The target is a DUF7344 domain-containing protein from Haloarcula.

Target sequence: MNQHEQPAKTPQLSSEQLDTLLRALAAEPRRMIYTYLAEHDSATIAELTDVVVGWTKARGRATDACNWDETRTALHHRHLPVLAAAGIVSYDADQQTATLVSLPPSTAEVLATILELDGETDHGD

Starting minibinder sequence: MSEDFLTRRLRRKLRRQRRDPVKHRRFLKAADFLRRMAKKLGWTDEEIAELQEAIFEIVFPGA

In silico complex, binder last:
């Protein structure tokens, strides 16, 4: 055959993997969760809920049905599981603690680029 | 970097809540994180102070 098996050393990010990451970061709460964990490594769902609710309220969003309990429920049942299924966060539902997954540098660069391009503050005005 | 990034008003309010060390820590983490995010986006000091007041009310409702 050929020597394209440039082994694990240079894992190419397949189209499927990129799609998975883009979908996982397609929602603002999930981008905030990931960015927070990139700095703190782990957090309880209560900490993450504070961040998401605080940012949403500070921006004055008209979709303000946002309250702490509803946000926590959405994080627990939807956002953290989506991030975990994408392999970028580990969520222990019993301890309600999320931890950043250690990722290959190439994957981490893709995530950082996505978060920088997003400019999260401009959407939803 | 403990509480130095907060306004004097918020430091005072926070010290009155010292009976709940878990919420105290939650507040500081969220307030510092969102301050740094807002600064990157060009928010003024006044806007950041308002953000941090909102976070305080979320963590310590009715305080």
């Amino acid at each position: 055959m050929n020597q394209h098996e440039q082994p694990a050393k240079t894992p190419q990010l397949s189209s499927e993997q990129l799609d998975t990451l883009l979908r996982a970061l397609a929602a603002e709460p999930r981008r905030m969760i990931y960015t927070y964990l990139a700095e703190h490594d782990s957090a309880t769902i209560a900490e993450l809920t504070d961040v998401v609710v605080g940012w949403t309220k500070a921006r004055g969003r008209a979709t303000d049905a946002c309250n702490w309990d509803e946000t926590r429920t959405a994080l627990h049942h939807r956002h953290l599981p989506v991030l975990a299924a994408a392999g970028i966060v580990s969520y222990d539902a019993d301890q309600q603690t999320a931890t950043l997954v250690s990722l290959p540098p190439s994957t981490a660069e893709v995530l950082a680029t996505i978060l920088e391009l997003d400019g999260e503050t401009d959407h939803g005005d | 970097m403990s509480e130095d990034f907060l306004t004097r008003r918020l430091r005072r309010k926070l010290r009155r809540q010292r009976r709940d060390p878990v919420k105290h820590r939650r507040f500081l983490k969220a307030a510092d994180f969102l301050r740094r995010m807002a600064k990157k986006l060009g928010w003024t000091d006044e806007e950041i102070a308002e953000l941090q007041e909102a976070i305080f009310e979320i963590v310590f409702p009715g305080a």

Every structure and binding outcome here is computed, and none is measured.

Do the binder mutations L51I and V59S reduce binding to the target? Yes, they are predicted to reduce it. In helix 3 of the starting design, L51 rests against target A58 and V59 grazes target D50. The variant cannot be placed reliably on the target, and either the shifted branch at 51 or the polar serine at 59 could be responsible. The starting design remains the parent, the best so far.

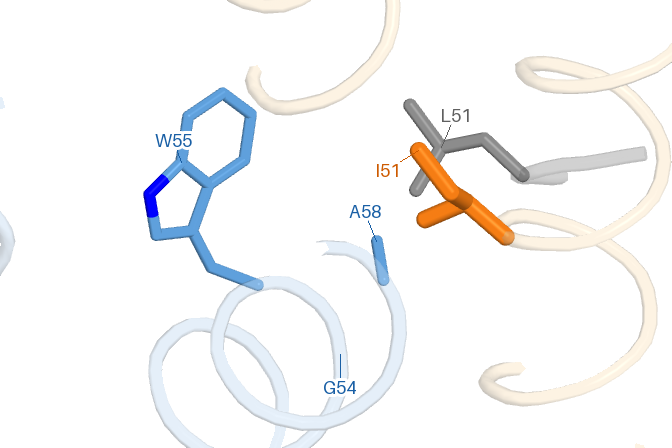
L51I is shown near target G54, W55 and A58, with the old side chain gray, the new one orange and target residues blue. In every panel, a dashed line is a polar contact in that particular model; some don't hold up in repeat predictions, and the text doesn't count them.

How would you describe the impact of F33N on binding? Negative, the prediction says. Binder F33, in helix 2, lies against target T35, Y36, E39, H40 and V51. A small polar amide probably cannot cover that broad patch, and no dependable complex emerges. The parent stays.

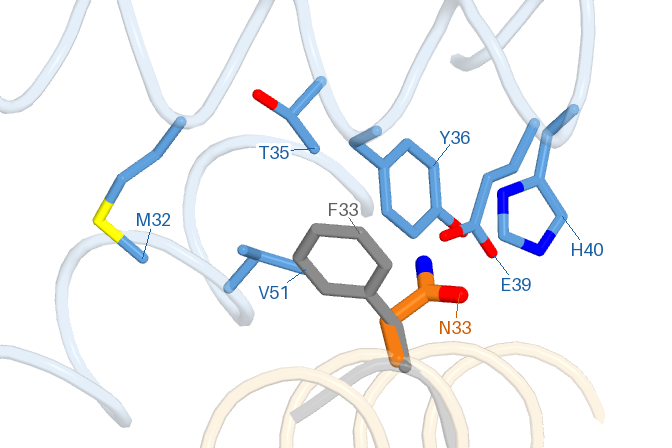
F33N is laid onto the parent's pose beside target T35, Y36, E39, H40 and V51.

What happens to binding when the binder carries A31L and L34I? Predicted binding stays about level. Both sit in helix 2, where position 31 makes no lasting target contact with either side chain. I34 keeps the contacts of L34 with target G54 and W55 but loses V51. New contacts may compensate: binder A30 with target V51, R26 with target E47, and L51 with target K57. Neither mutation is kept.

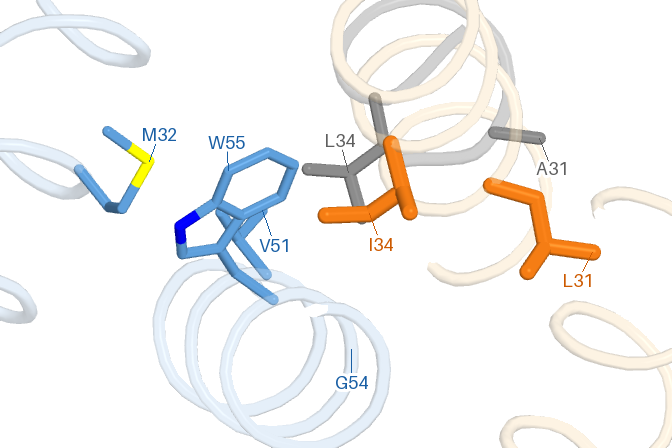
L34I and A31L are shown with target M32, V51, G54 and W55.

How would you characterise the impact of F33L on the bound state? The modelled bound state is destabilised, with no clear binding arrangement, so the parent stands. Leucine is hydrophobic yet also falls short, suggesting that the patch around target Y36 needs the size and flat face of the ring.

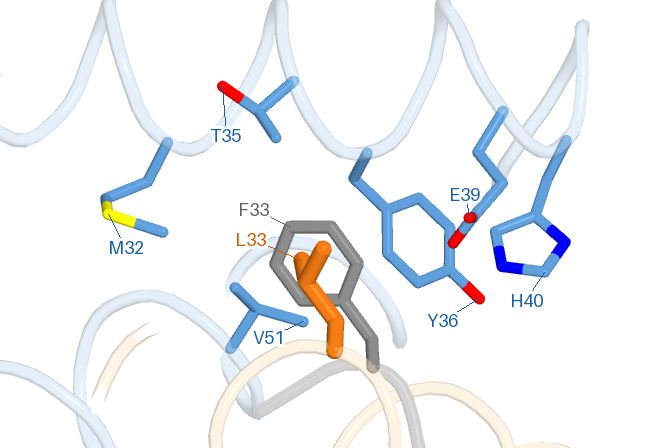
F33L is shown with target T35, Y36, E39, H40 and V51.

Do R26L and L34I reduce binding? Yes, computed binding falls, and both are dropped. Binder R26, in helix 2, touches target A46 and forms a salt bridge with target D50, which leucine cannot do. The lost charge is a plausible cause, but L34I comes with it and the variant's placement is uncertain.

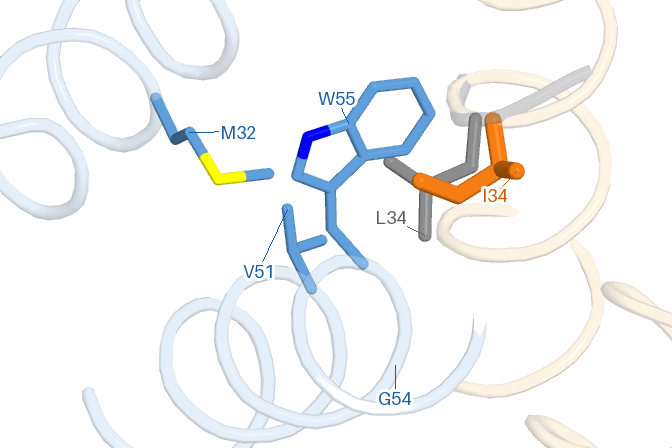
L34I is overlaid on the parent's pose near target V51, G54 and W55.

How would you describe the impact of A54I on binding? Strongly positive, by prediction. In helix 3, binder A54 has no stable contact, whereas isoleucine reaches target K57 and A58. Binder A38 also gains contact with target W55. The larger side chain probably fills a gap beside the lysine's hydrocarbon stem and the alanine's methyl group. This variant becomes the parent.

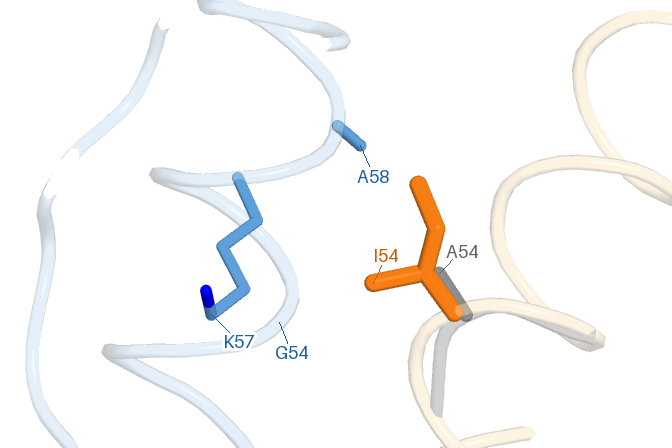
A54I is shown with target G54, K57 and A58.

What happens when the binder carries L34I and I54A? Predicted binding deteriorates sharply, leaving no trustworthy pose. Returning to alanine undoes the previous round's mutation and probably explains much of the loss, though L34I may contribute. The parent keeps L34 and I54.

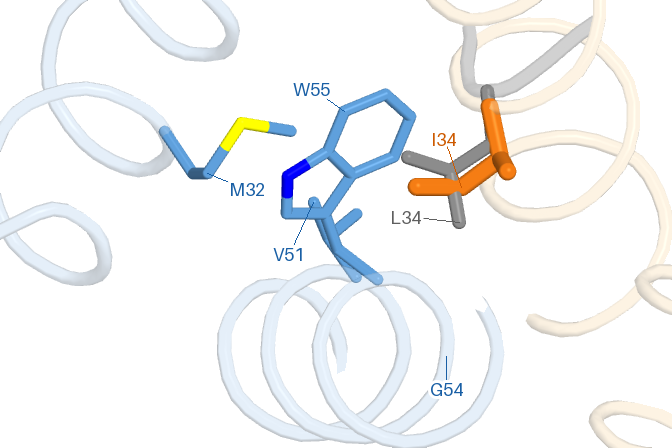
L34I is shown with target M32, V51, G54 and W55.

How do W43F and I58L affect the bound state? It is greatly destabilised in the model. Binder W43, in the loop between helices 2 and 3, spans target W55, A58 and R59, while the smaller phenylalanine reaches only W55. In helix 3, L58 keeps target V53 but trades K57 for D50 and W68. Binder I54 also loses target A58. New contacts from binder R26, K29 and I55 apparently do not make up the difference, and the parent is unchanged.

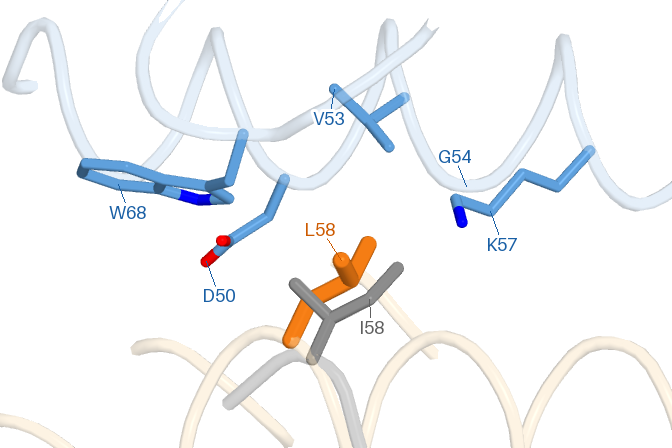
I58L is shown with target D50, V53, K57 and W68.

Do L41A and I55V reduce binding? No, they are predicted to increase it, and both enter the parent. Binder L41, in helix 2, lies against target W55 and H123, whereas alanine only brushes G119 and H123. Position 55, in helix 3, skims target G54 before and after, and binder R26 loses target A46. These contacts do not explain the gain.

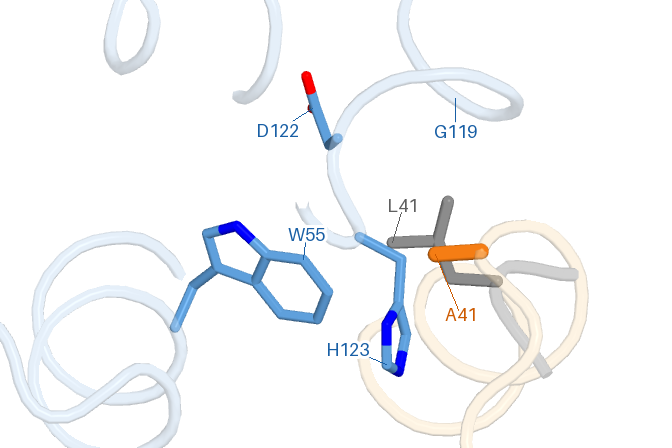
L41A is shown with target W55, G119, D122 and H123.

How would you describe the impact of L34I and W43K? Strongly negative for predicted binding, with no reliable complex. A flexible, charged lysine replaces the broad ring covering target W55, A58 and R59, and that arginine may repel it. The round does not separate this from L34I, and neither is kept.

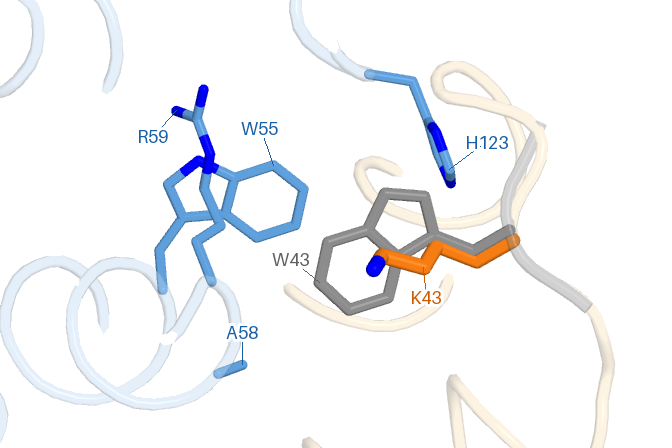
W43K is laid onto the parent's pose near target W55, A58, R59 and H123.

What happens when the binder carries R26K? Computed binding deteriorates greatly, so R26 stays. Lysine retains the salt bridge to target D50 and adds contact with target E47, while binder M37 loses target M32. Charge alone seems insufficient. Arginine's reach and forked hydrogen-bonding group may matter, although the contacts hardly account for so large a loss.

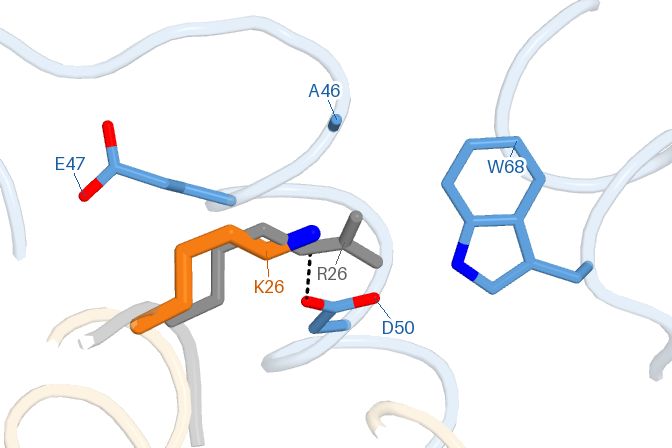
R26K is shown with target A46, E47, D50 and W68.

How would you characterise the impact of L34V and K40H on the bound state? It is predicted to be severely destabilised, and its geometry is uncertain. Valine may be too short to span target V51, G54 and W55 as L34 does. Histidine, mostly uncharged, would probably weaken the salt bridge from binder K40, in helix 2, to target E116. The parent stands.

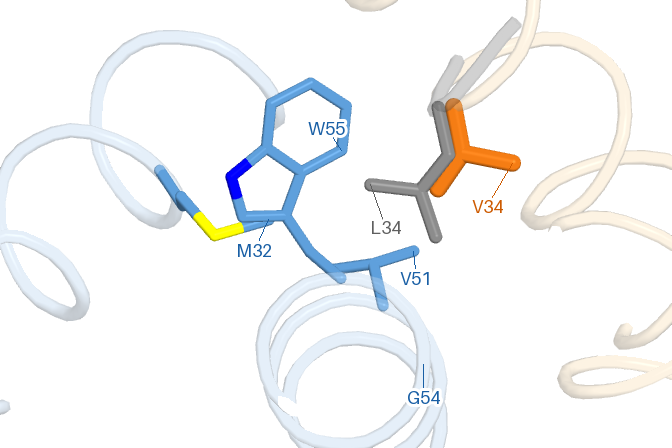
L34V is shown with target M32, V51, G54 and W55.

Do L34F and V59H reduce binding? Yes, predicted binding drops steeply, and no convincing pose remains. Phenylalanine may crowd the target helix at G54, and histidine puts a polar ring where binder V59 just reaches target D50. Either could be responsible, and both are discarded.

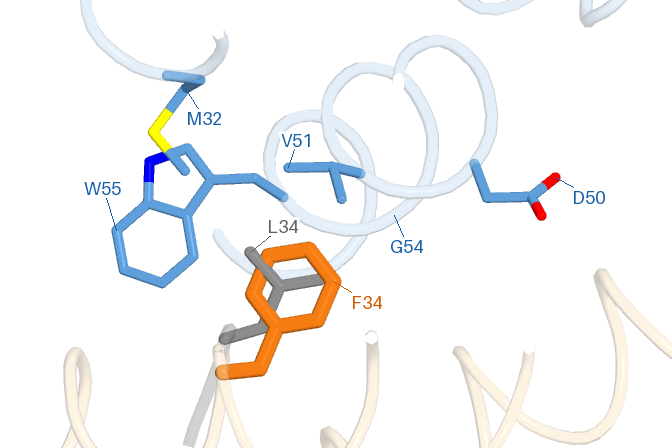
L34F is shown with target D50, V51, G54 and W55.

How would you describe the impact of K40R and I58V on binding? Positive, according to the prediction, and both pass into the parent. R40 gives up the salt bridge to target E116 and only grazes target E39 and G119. V58 retains target V53 and K57 but releases D50, against which binder V59 now settles. Binder R26 regains target A46. The smaller valine may let its neighbours seat better, but neither mutation is tested alone.

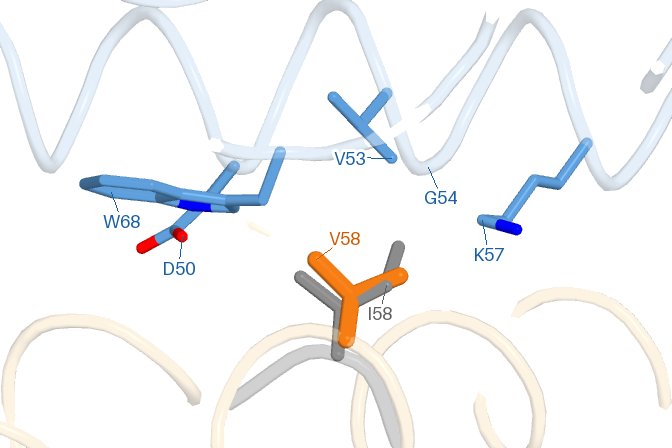
I58V is shown with target D50, V53, K57 and W68.

What happens when the binder carries F33M and A38M? Modelled binding deteriorates sharply, and the binder has no well-defined position. F33M removes the ring from target T35, Y36, E39 and V51, while A38M adds bulk where helix 2 meets target W55. Both could disturb the fit, and the parent stays.

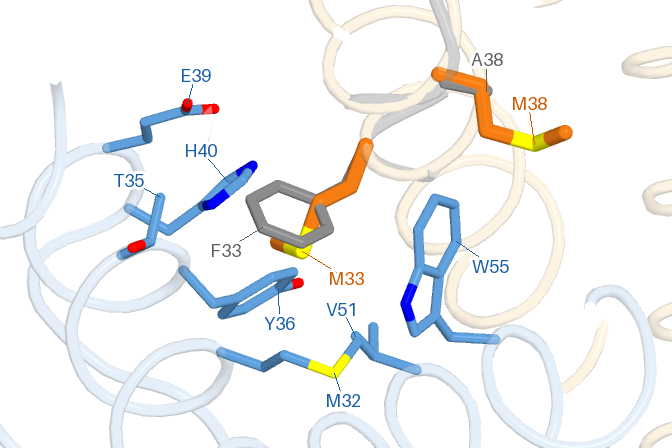
F33M and A38M are overlaid on the parent's pose with target T35, Y36, E39, V51 and W55.

How do R36K and I54L affect the bound state? It is essentially unaltered in the model. In helix 2, K36 preserves the salt bridge that R36 makes with target E39, and L54 touches target K57 and A58 as I54 does. Both sites appear to tolerate a similar side chain, but the parent is retained.

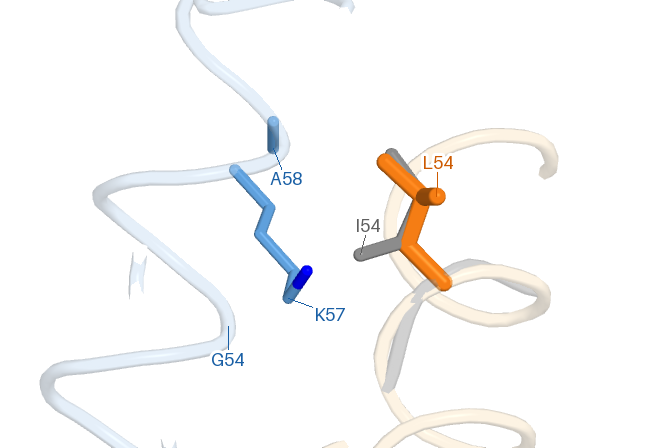
I54L is shown with target G54, K57 and A58.

Does A38M alone reduce binding? Yes, it is predicted to, and it is not kept. Methionine still touches target W55, but binder W43 loses target A58 while binder F33 gains target H40, suggesting that the bulk shifts the fit. The loss is smaller than with F33M alongside, so that mutation probably carries its own cost.

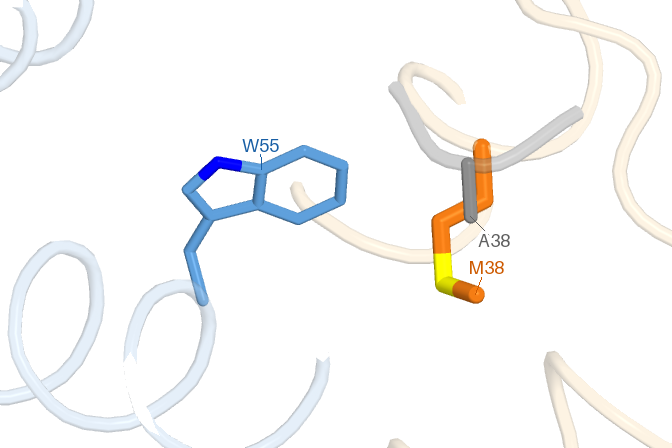
A38M is shown beside target W55.

The best design overall carries K40R, L41A, A54I, I55V and I58V. It is predicted to bind far better than the start, with a confidently modelled interface.

Final sequence: MSEDFLTRRLRRKLRRQRRDPVKHRRFLKAADFLRRMAKRAGWTDEEIAELQEIVFEVVFPGA

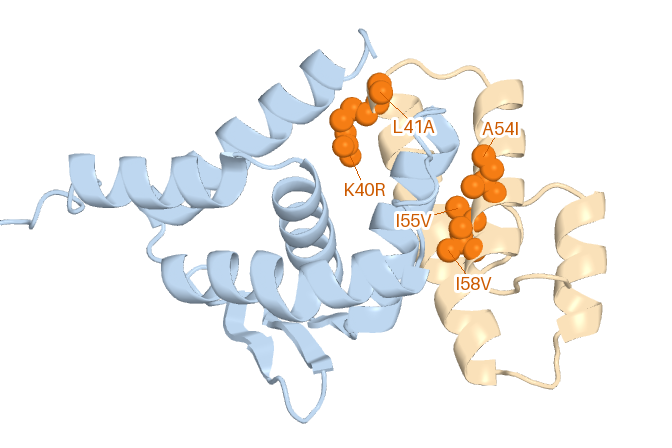
The final complex shows the target in pale blue and the binder in pale orange, with side chains that differ from the start as orange spheres.

Against this target, the predictions favor a hydrophobic face bordered by positive charges. On binder helix 2, that means an aromatic F33 against the patch around target Y36, leucine at 34 over target V51, G54 and W55, and M37 and a small A38 beside target W55. The loop's W43 covers target W55, A58 and R59. On helix 3, the clearest gain comes from isoleucine at 54 reaching target K57 and A58, and leucine appears to serve too. Binder L51, V58 and V59 complete that face. Binder R26, K29 and R36 pair with target D50, E47 and E39 respectively, with arginine preferred at 26 and lysine apparently acceptable at 36.

The predictions argue against removing the ring at 33, putting methionine at 38 or leaving alanine at 54. Replacing L34 or W43 also looks risky, though that evidence comes only from paired mutations, as does the support for R40, A41, V55 and V58.